# Designing a nanobody against a streptococcal ASCH protein

The target is an ASCH protein from the Streptococcus anginosus group.

Target sequence: MNLIELSGKYPRAEVWAHPDEFPNLYDLTLRGVKQATSSWFEEYEKDKESLPKVGEVSIMLDRMENPSRALVMVTKEVLVRPFHQVTAEEAFLEGEGNRSLRDWQTIFGDYWRKTLPEEGLEF

Starting nanobody, numbered sequentially: QVQLQESGGGLVQPGGSLRLSCAASGSDVIFSRMGWYRQAPGKQRELVAAIFPFGLTVYADSVKGRFTISRDNAKNTVYLQMNSLKPEDTAVYYCTALDGDPKTDYWGQGTQVTVSS

The two are predicted to dock like this:
Amino acid sequence: MNLIELSGKYPRAEVWAHPDEFPNLYDLTLRGVKQATSSWFEEYEKDKESLPKVGEVSIMLDRMENPSRALVMVTKEVLVRPFHQVTAEEAFLEGEGNRSLRDWQTIFGDYWRKTLPEEGLEF
Amino acid sequence: QVQLQESGGGLVQPGGSLRLSCAASGSDVIFSRMGWYRQAPGKQRELVAAIFPFGLTVYADSVKGRFTISRDNAKNTVYLQMNSLKPEDTAVYYCTALDGDPKTDYWGQGTQVTVSS
């Protein structure tokens, strides 16, 4: 992995990874199955972080602990919408589970019902 | 307003050691990256080492095994421990920090490191 070279080439790129308990998400992205990722909007406000902007470059690692691979990511679209307004097309691009909207709602609904209260947020 | 202040540079014999420090003031934010660049006379500035929020560190091949970057979050300070110094390490060393909101790249004034007999 050439993270020192990537960081030199993209000095303002954020370096990040999906949580290590989801190790398959990097490979789904690499294979082109996963083309979008979703986050809870209020976490940006809580952490005082700005949303990604179209055209921004980031560096996605395969894992946080002892990473071995990286992808250069370019943000092409940013959408903010209520959970129940996510479309079947958006769920398909997320590339998780069976790629259906129903499966997306189950996966992310279960995840956020569990994790948001841990941060003092409500689903 | 973030300000970065380097210290610890100086003149050292080959094989010696120095420890650079970089204290960030003017904000409580956690930077998305802190690191060190160096620039020798007549050469391009190069990234030497960086440390990321989750503890990952990276090093240029020329310093790997000799330099160690670390962070003290309580003091909002990053360090570069430089061991087994060589004349080729002679340069001005710049501390850098990348803030994530807004994305702003902060630089210190630089500290001179000279490795000479």

All structures and outcomes here are computed predictions, untested by experiment.

## Round 1: Val58Thr, Gly100Ser

Problem: The starting binder has no reliably modelled position on the target. Is predicted binding weaker or stronger with Val58Thr in CDR2 and Gly100Ser in CDR3?

Solution: Much stronger, and this becomes the working design. Thr58 rests against target Leu3 and Ile4, hydrogen-bonding to the Ile4 backbone. Ser100 hydrogen-bonds to target Glu14 and pairs backbones with Ser50. Either substitution could supply the anchor.

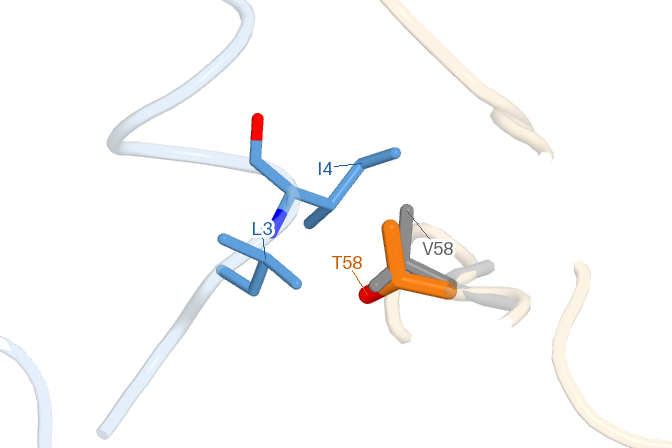
Val58Thr beside Leu3 and Ile4, with the old side chain gray, the new orange and target residues blue. The close-ups each come from a single predicted structure, whose polar contacts are dashed; the text goes by what most predictions agree on, which may be fewer bonds.

## Round 2: Arg33Met, Phe54Lys, Thr58Trp, Asp101Tyr

Problem: In CDR1, Arg33 hydrogen-bonds to the target's Pro11 backbone. Phe54 touches target Leu61 and Met64, Thr58 meets the Leu3–Ile4 helix, and Asp101 meets the Lys48–Ser50 loop. Do these substitutions improve, impair or maintain binding?

Solution: They likely impair it severely, leaving no dependable pose. Tryptophan may crowd the helix, though any of the four could contribute.

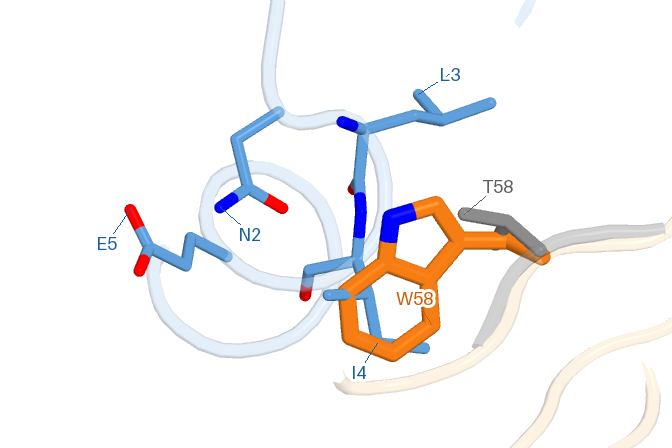
Thr58Trp overlaid on the earlier pose, near target Leu3 and Ile4.

## Round 3: Arg33Val, Lys103Tyr

Problem: Arg33 bonds to target Pro11, while Lys103 in CDR3 forms salt bridges with target Glu14 and Glu56. What is the net effect of replacing both?

Solution: A large predicted loss, with no settled placement. Removing both positive charges probably sacrifices these polar links.

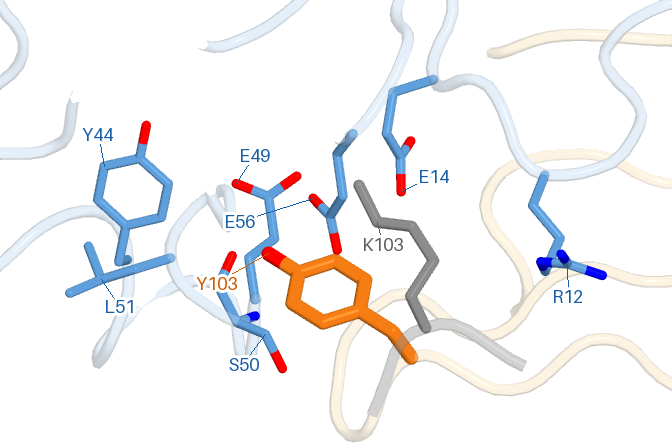
Lys103Tyr overlaid on the earlier pose, near target Glu14 and Glu56.

## Round 4: Thr58Ile

Problem: Thr58 touches target Leu3 and Ile4 and bonds to the latter's backbone. What happens to binding with isoleucine?

Solution: It likely goes down. Ile58 keeps the packing without the hydrogen bond, and binder Phe52 and Leu56 lose target Leu3. The larger side chain may displace the helix.

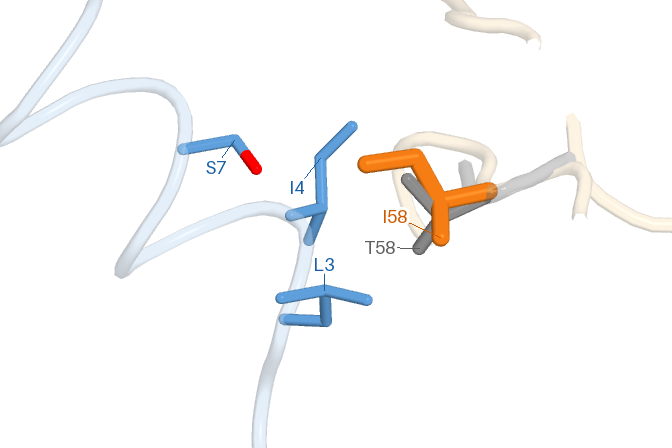
Thr58Ile beside target Leu3, Ile4 and Ser7.

## Round 5: Ser32Thr, Arg33Tyr, Asp101His, Lys103Ile

Problem: Binder Ser32, Arg33 and Asp101 hydrogen-bond to target Glu14, Pro11 and Ser50 respectively, and Lys103 pairs with target Glu14 and Glu56. What is the binding outcome?

Solution: A steep predicted reduction, without a convincing pose. Disturbing several polar contacts together is the probable cause.

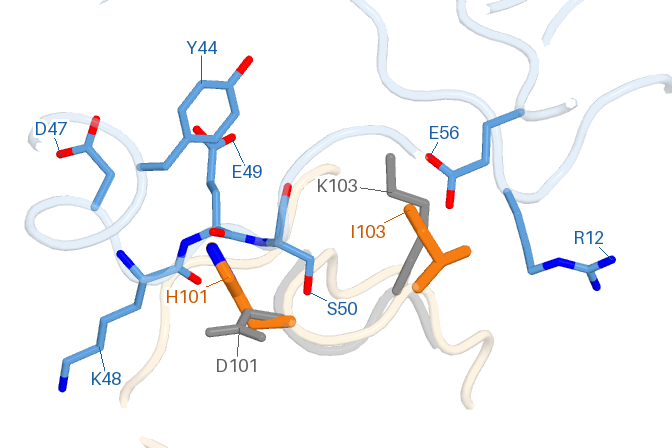
Asp101His and Lys103Ile overlaid on the earlier pose, near target Ser50 and Glu56.

## Round 6: Pro53Arg

Problem: Pro53 in CDR2 makes no consistent target contact. Is binding weaker or stronger with arginine?

Solution: Stronger, by prediction, and the substitution is kept. Arg53 forms a salt bridge with target Glu49, apparently reaching a charge that proline cannot use.

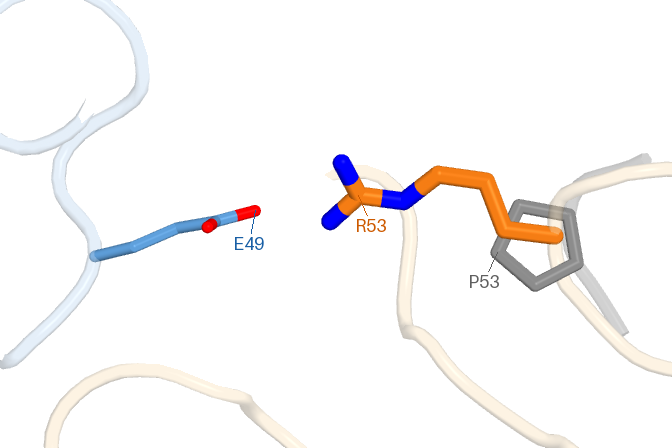
Pro53Arg beside target Glu49.

## Round 7: Ser32Lys, Thr58Val

Problem: Ser32 hydrogen-bonds to target Glu14, and Thr58 to the target's Ile4 backbone. Does this pair improve, impair or maintain binding?

Solution: It likely impairs binding greatly, and the placement becomes uncertain. Lysine may be too long despite its attractive charge, while valine keeps threonine's bulk without its hydroxyl.

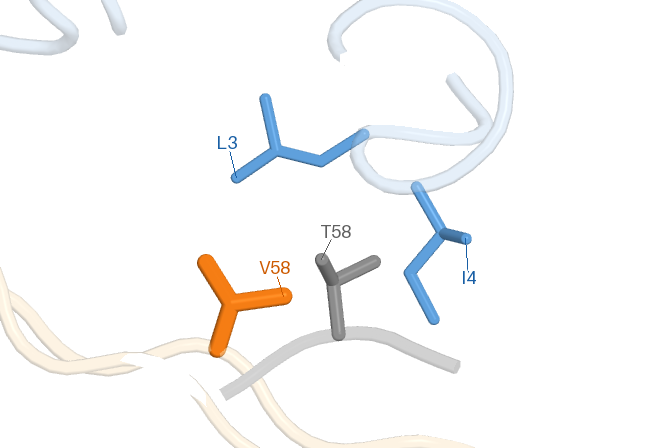
Thr58Val beside target Leu3 and Ile4.

## Round 8: Phe52Leu, Lys103Pro

Problem: Phe52 in CDR2 lies against target Leu3 and Val15, and Lys103 against target Glu14 and Glu56. What is the net effect on binding?

Solution: A large computed loss, with no reliable pose. Leucine may underfill the hydrophobic patch, while proline removes a charge and constrains the backbone.

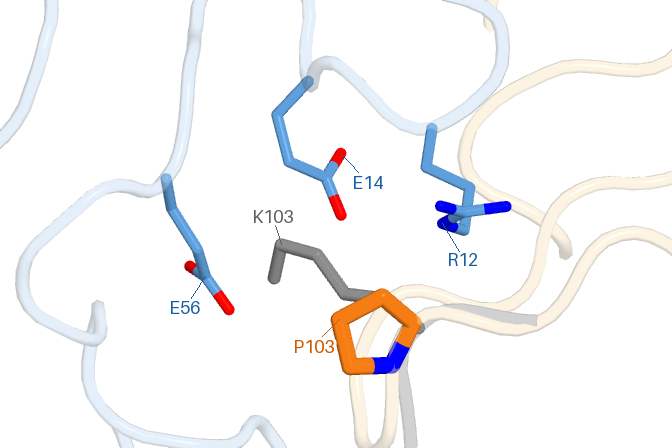
Lys103Pro overlaid on the earlier pose, near target Glu14 and Glu56.

## Round 9: Phe52Leu, Asp101Pro

Problem: Phe52 covers target Leu3 and Val15, and Asp101 hydrogen-bonds to target Ser50. What happens to binding in this variant?

Solution: It likely drops sharply, and no clear pose emerges. Proline may distort CDR3. Phe52Leu is also suspect, but it is not tested alone.

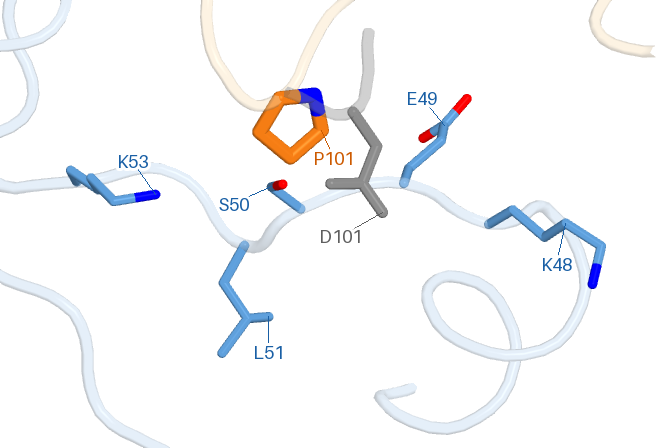
Asp101Pro overlaid on the earlier pose, near target Lys48, Glu49 and Ser50.

## Round 10: Arg33His, Asp105Arg

Problem: Arg33 bonds to the target's Pro11 backbone, while Asp105 in CDR3 grazes target Pro11 and Arg12. What is the binding outcome?

Solution: A predicted reduction. His33 only brushes the target, and binder Lys103 loses its packing against target Glu56. Arg105 now bonds to the Pro11 backbone, apparently without fully compensating.

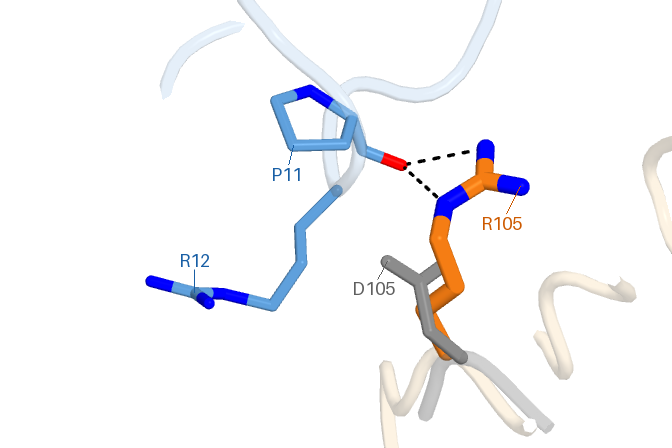
Asp105Arg beside target Pro11 and Arg12.

## Round 11: Ser100Gly, Pro102Asp

Problem: Ser100 hydrogen-bonds to target Glu14, and Pro102 skims target Ser50. Is the variant weaker or stronger?

Solution: Neither, as modelled, so the working design stands. Gly100 loses the bond, Asp102 finds no steady partner, and binder Asp101 loses packing against the target loop. The contacts do not explain this tolerance.

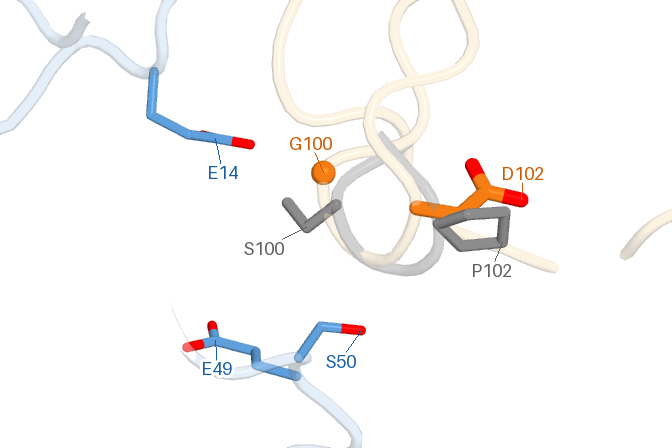
Ser100Gly and Pro102Asp beside target Glu14, Glu49 and Ser50.

## Round 12: Phe52Tyr, Thr58Ala, Asp99Ser, Asp101Glu

Problem: Phe52 touches target Leu3 and Val15, Thr58 the helix, and Asp101 the Lys48–Ser50 loop. Asp99 has no regular partner. Do these substitutions improve, impair or maintain binding?

Solution: They likely improve it, and all are carried forward. Tyr52 adds a hydrogen bond to target Ser7, Ser99 grazes target Glu14, and Glu101 preserves the loop contacts. Ala58 still meets the helix, so threonine's hydrogen bond appears dispensable here. No single substitution can be credited.

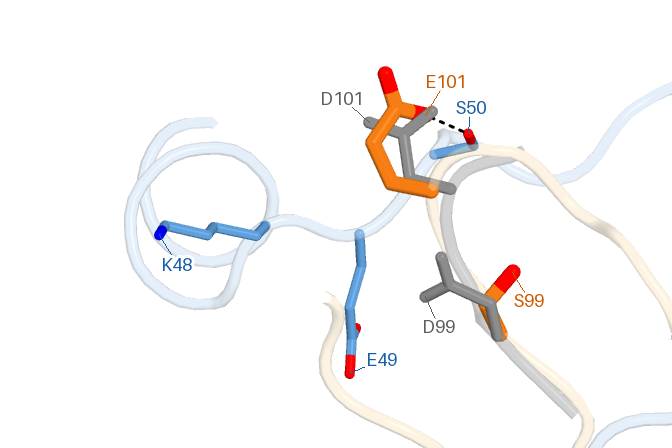
Asp101Glu and Asp99Ser with target Lys48, Glu49 and Ser50.

## Round 13: Phe54Lys, Pro102Thr

Problem: Phe54 leans on target Met64, while Pro102 now lacks steady contact. What is the net effect of replacing them?

Solution: A predicted gain, and both join the working design. Lys54 still touches Met64, and Thr102 stays free. Binder Leu56 gains target Met64, Glu101 bonds to target Ser50 through its own backbone, and Lys103 shifts its packing from target Glu14 to Glu56. The benefit may therefore be indirect.

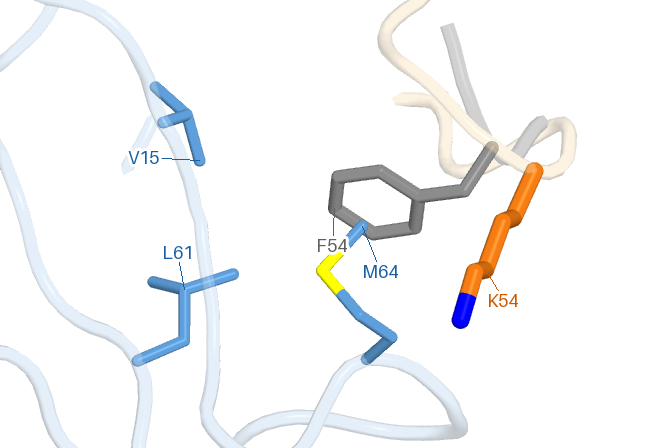
Phe54Lys beside target Val15, Leu61 and Met64.

## Round 14: Arg33Leu, Ala50Met

Problem: Arg33 bonds to target Pro11, and Ala50 in CDR2 lightly contacts target Ile4. What happens to binding?

Solution: It likely falls steeply, with no trustworthy placement. Leucine's side chain cannot donate a hydrogen bond, and methionine may crowd the helix.

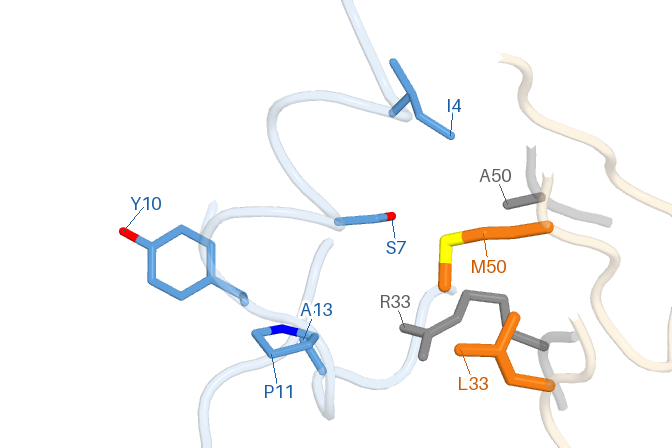
Arg33Leu and Ala50Met with target Ile4, Ser7 and Pro11.

## Round 15: Ser100Asp

Problem: Ser100 touches target Glu49 and hydrogen-bonds to Glu14 and Ser50. What is the binding outcome with aspartate?

Solution: A large predicted reduction. Asp100 still bonds to Ser50 but sits near the negative Glu14, and binder Arg53 loses its salt bridges to Glu14 and Glu49. Charge repulsion is the likely reason.

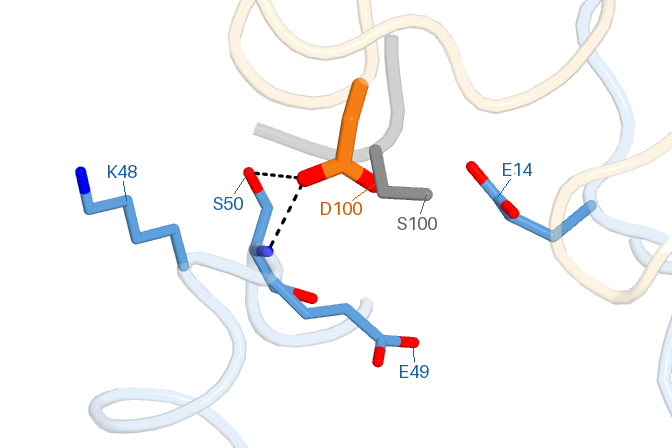
Ser100Asp beside target Glu14, Glu49 and Ser50.

## Round 16: Leu56Glu, Ser100Thr

Problem: Leu56 in CDR2 nestles among target Leu3, Met64 and Pro67, while Ser100 links target Glu14 and Ser50. Is the variant weaker or stronger?

Solution: Much weaker, as computed. Glu56 of the binder touches target Leu61 and Met64, while Thr100 bonds instead to the target's Asp47 and Lys48 backbone. Binder Leu47 and Tyr52 lose helix contacts. A charge in a hydrophobic patch, an extra methyl group, or both may shift the fit.

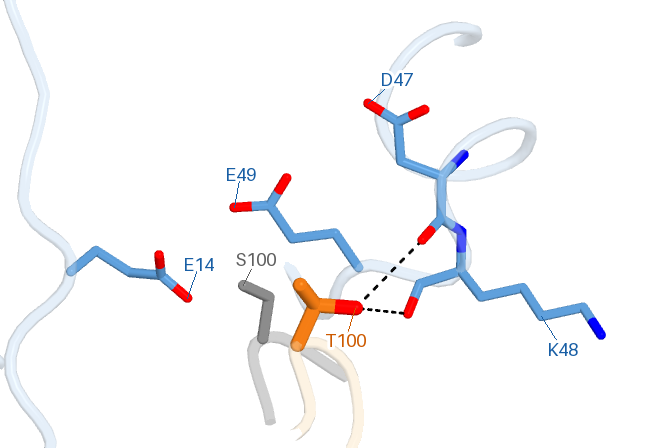
Ser100Thr beside target Glu14, Asp47, Lys48 and Glu49.

## Round 17: Ile30Thr, Tyr52Gly, Arg53Trp, Tyr59Trp

Problem: Tyr52 engages target Leu3, Ser7 and Val15, and Arg53 pairs with target Glu14 and Glu49. Binder Ile30 and Tyr59 make only glancing contacts. Do these substitutions improve, impair or maintain binding?

Solution: They likely impair it badly, leaving the pose unresolved. Losing the aromatic ring and salt bridges together is a plausible cause.

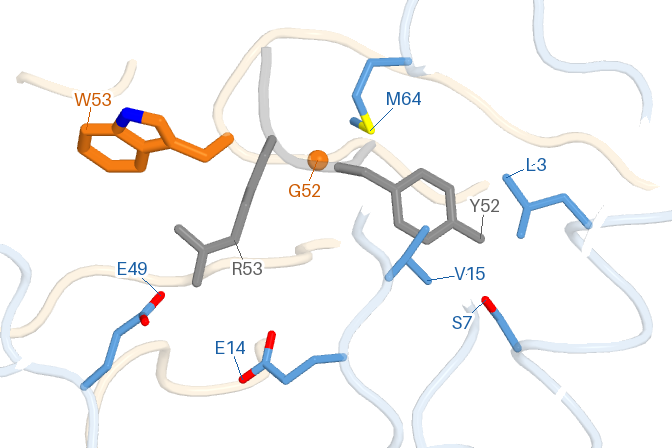
Arg53Trp and Tyr52Gly overlaid on the earlier pose, near target Leu3, Glu14 and Glu49.

## Round 18: Arg33Lys

Problem: Arg33 hydrogen-bonds to the target's Pro11 backbone. What is the net effect of lysine?

Solution: Essentially none is predicted, and arginine stays. Lys33 bonds to target Ser7 and the backbone of Tyr10, Pro11 and Ala13. Binder Tyr37 gains target Gly8, while Leu56 loses target Leu3. Either long, positive side chain seems to suit these backbone oxygens.

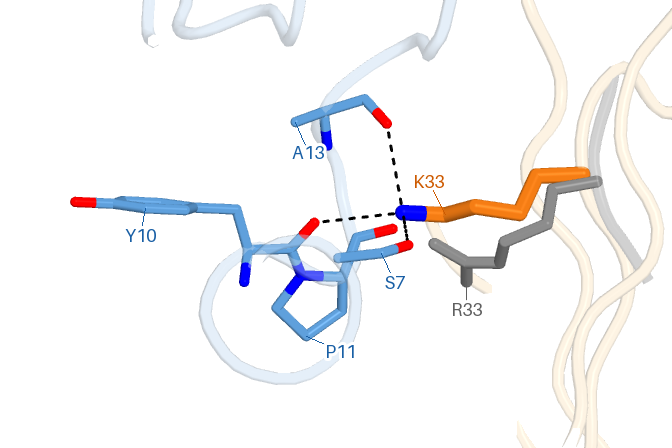
Arg33Lys beside target Ser7, Tyr10, Pro11 and Ala13.

## Round 19: Ala58Tyr, Glu101Gln

Problem: Ala58 sits against target Leu3 and Ile4, and Glu101's backbone bonds to target Ser50. What happens to binding?

Solution: It likely plummets, with no credible pose. Tyrosine probably crowds the helix, although losing glutamate's charge may also matter.

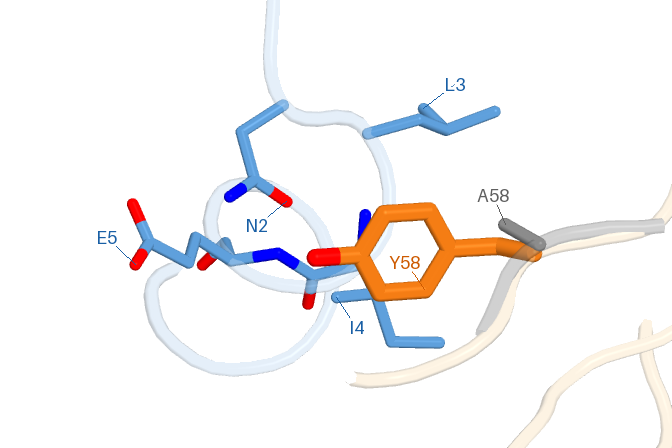
Ala58Tyr overlaid on the earlier pose, near target Leu3 and Ile4.

## What this target wants

The best design comes from round 13 and is predicted to bind far better than the start. It carries Phe52Tyr, Pro53Arg, Phe54Lys, Val58Ala, Asp99Ser, Gly100Ser, Asp101Glu and Pro102Thr.

Final sequence: QVQLQESGGGLVQPGGSLRLSCAASGSDVIFSRMGWYRQAPGKQRELVAAIYRKGLTAYADSVKGRFTISRDNAKNTVYLQMNSLKPEDTAVYYCTALSSETKTDYWGQGTQVTVSS

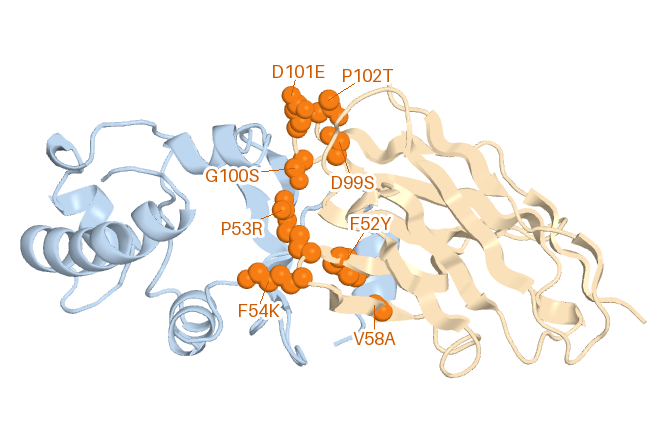
The final complex, with the target pale blue, the binder pale orange and substituted side chains as orange spheres.

Against the target's helix and neighbouring hydrophobic patch, the predictions favor an aromatic residue at binder position 52, leucine at 56 and a small residue, alanine or threonine, at 58. Framework Leu47 adds packing, and lysine is accommodated at 54.

Around target Glu14, Glu49 and Glu56, they favor binder serines at 32 and 100 and positive charges at 53 and 103. Position 33 suits arginine or lysine, facing the target's Pro11 backbone, while 101 accepts aspartate or glutamate beside target Ser50.

The clearest things to avoid are a negative charge at 100 and added bulk at 58. Uncharged replacements at 33 or 103, a nonaromatic residue at 52 and an acid at 56 also look unfavorable, though that evidence comes only from combined substitutions.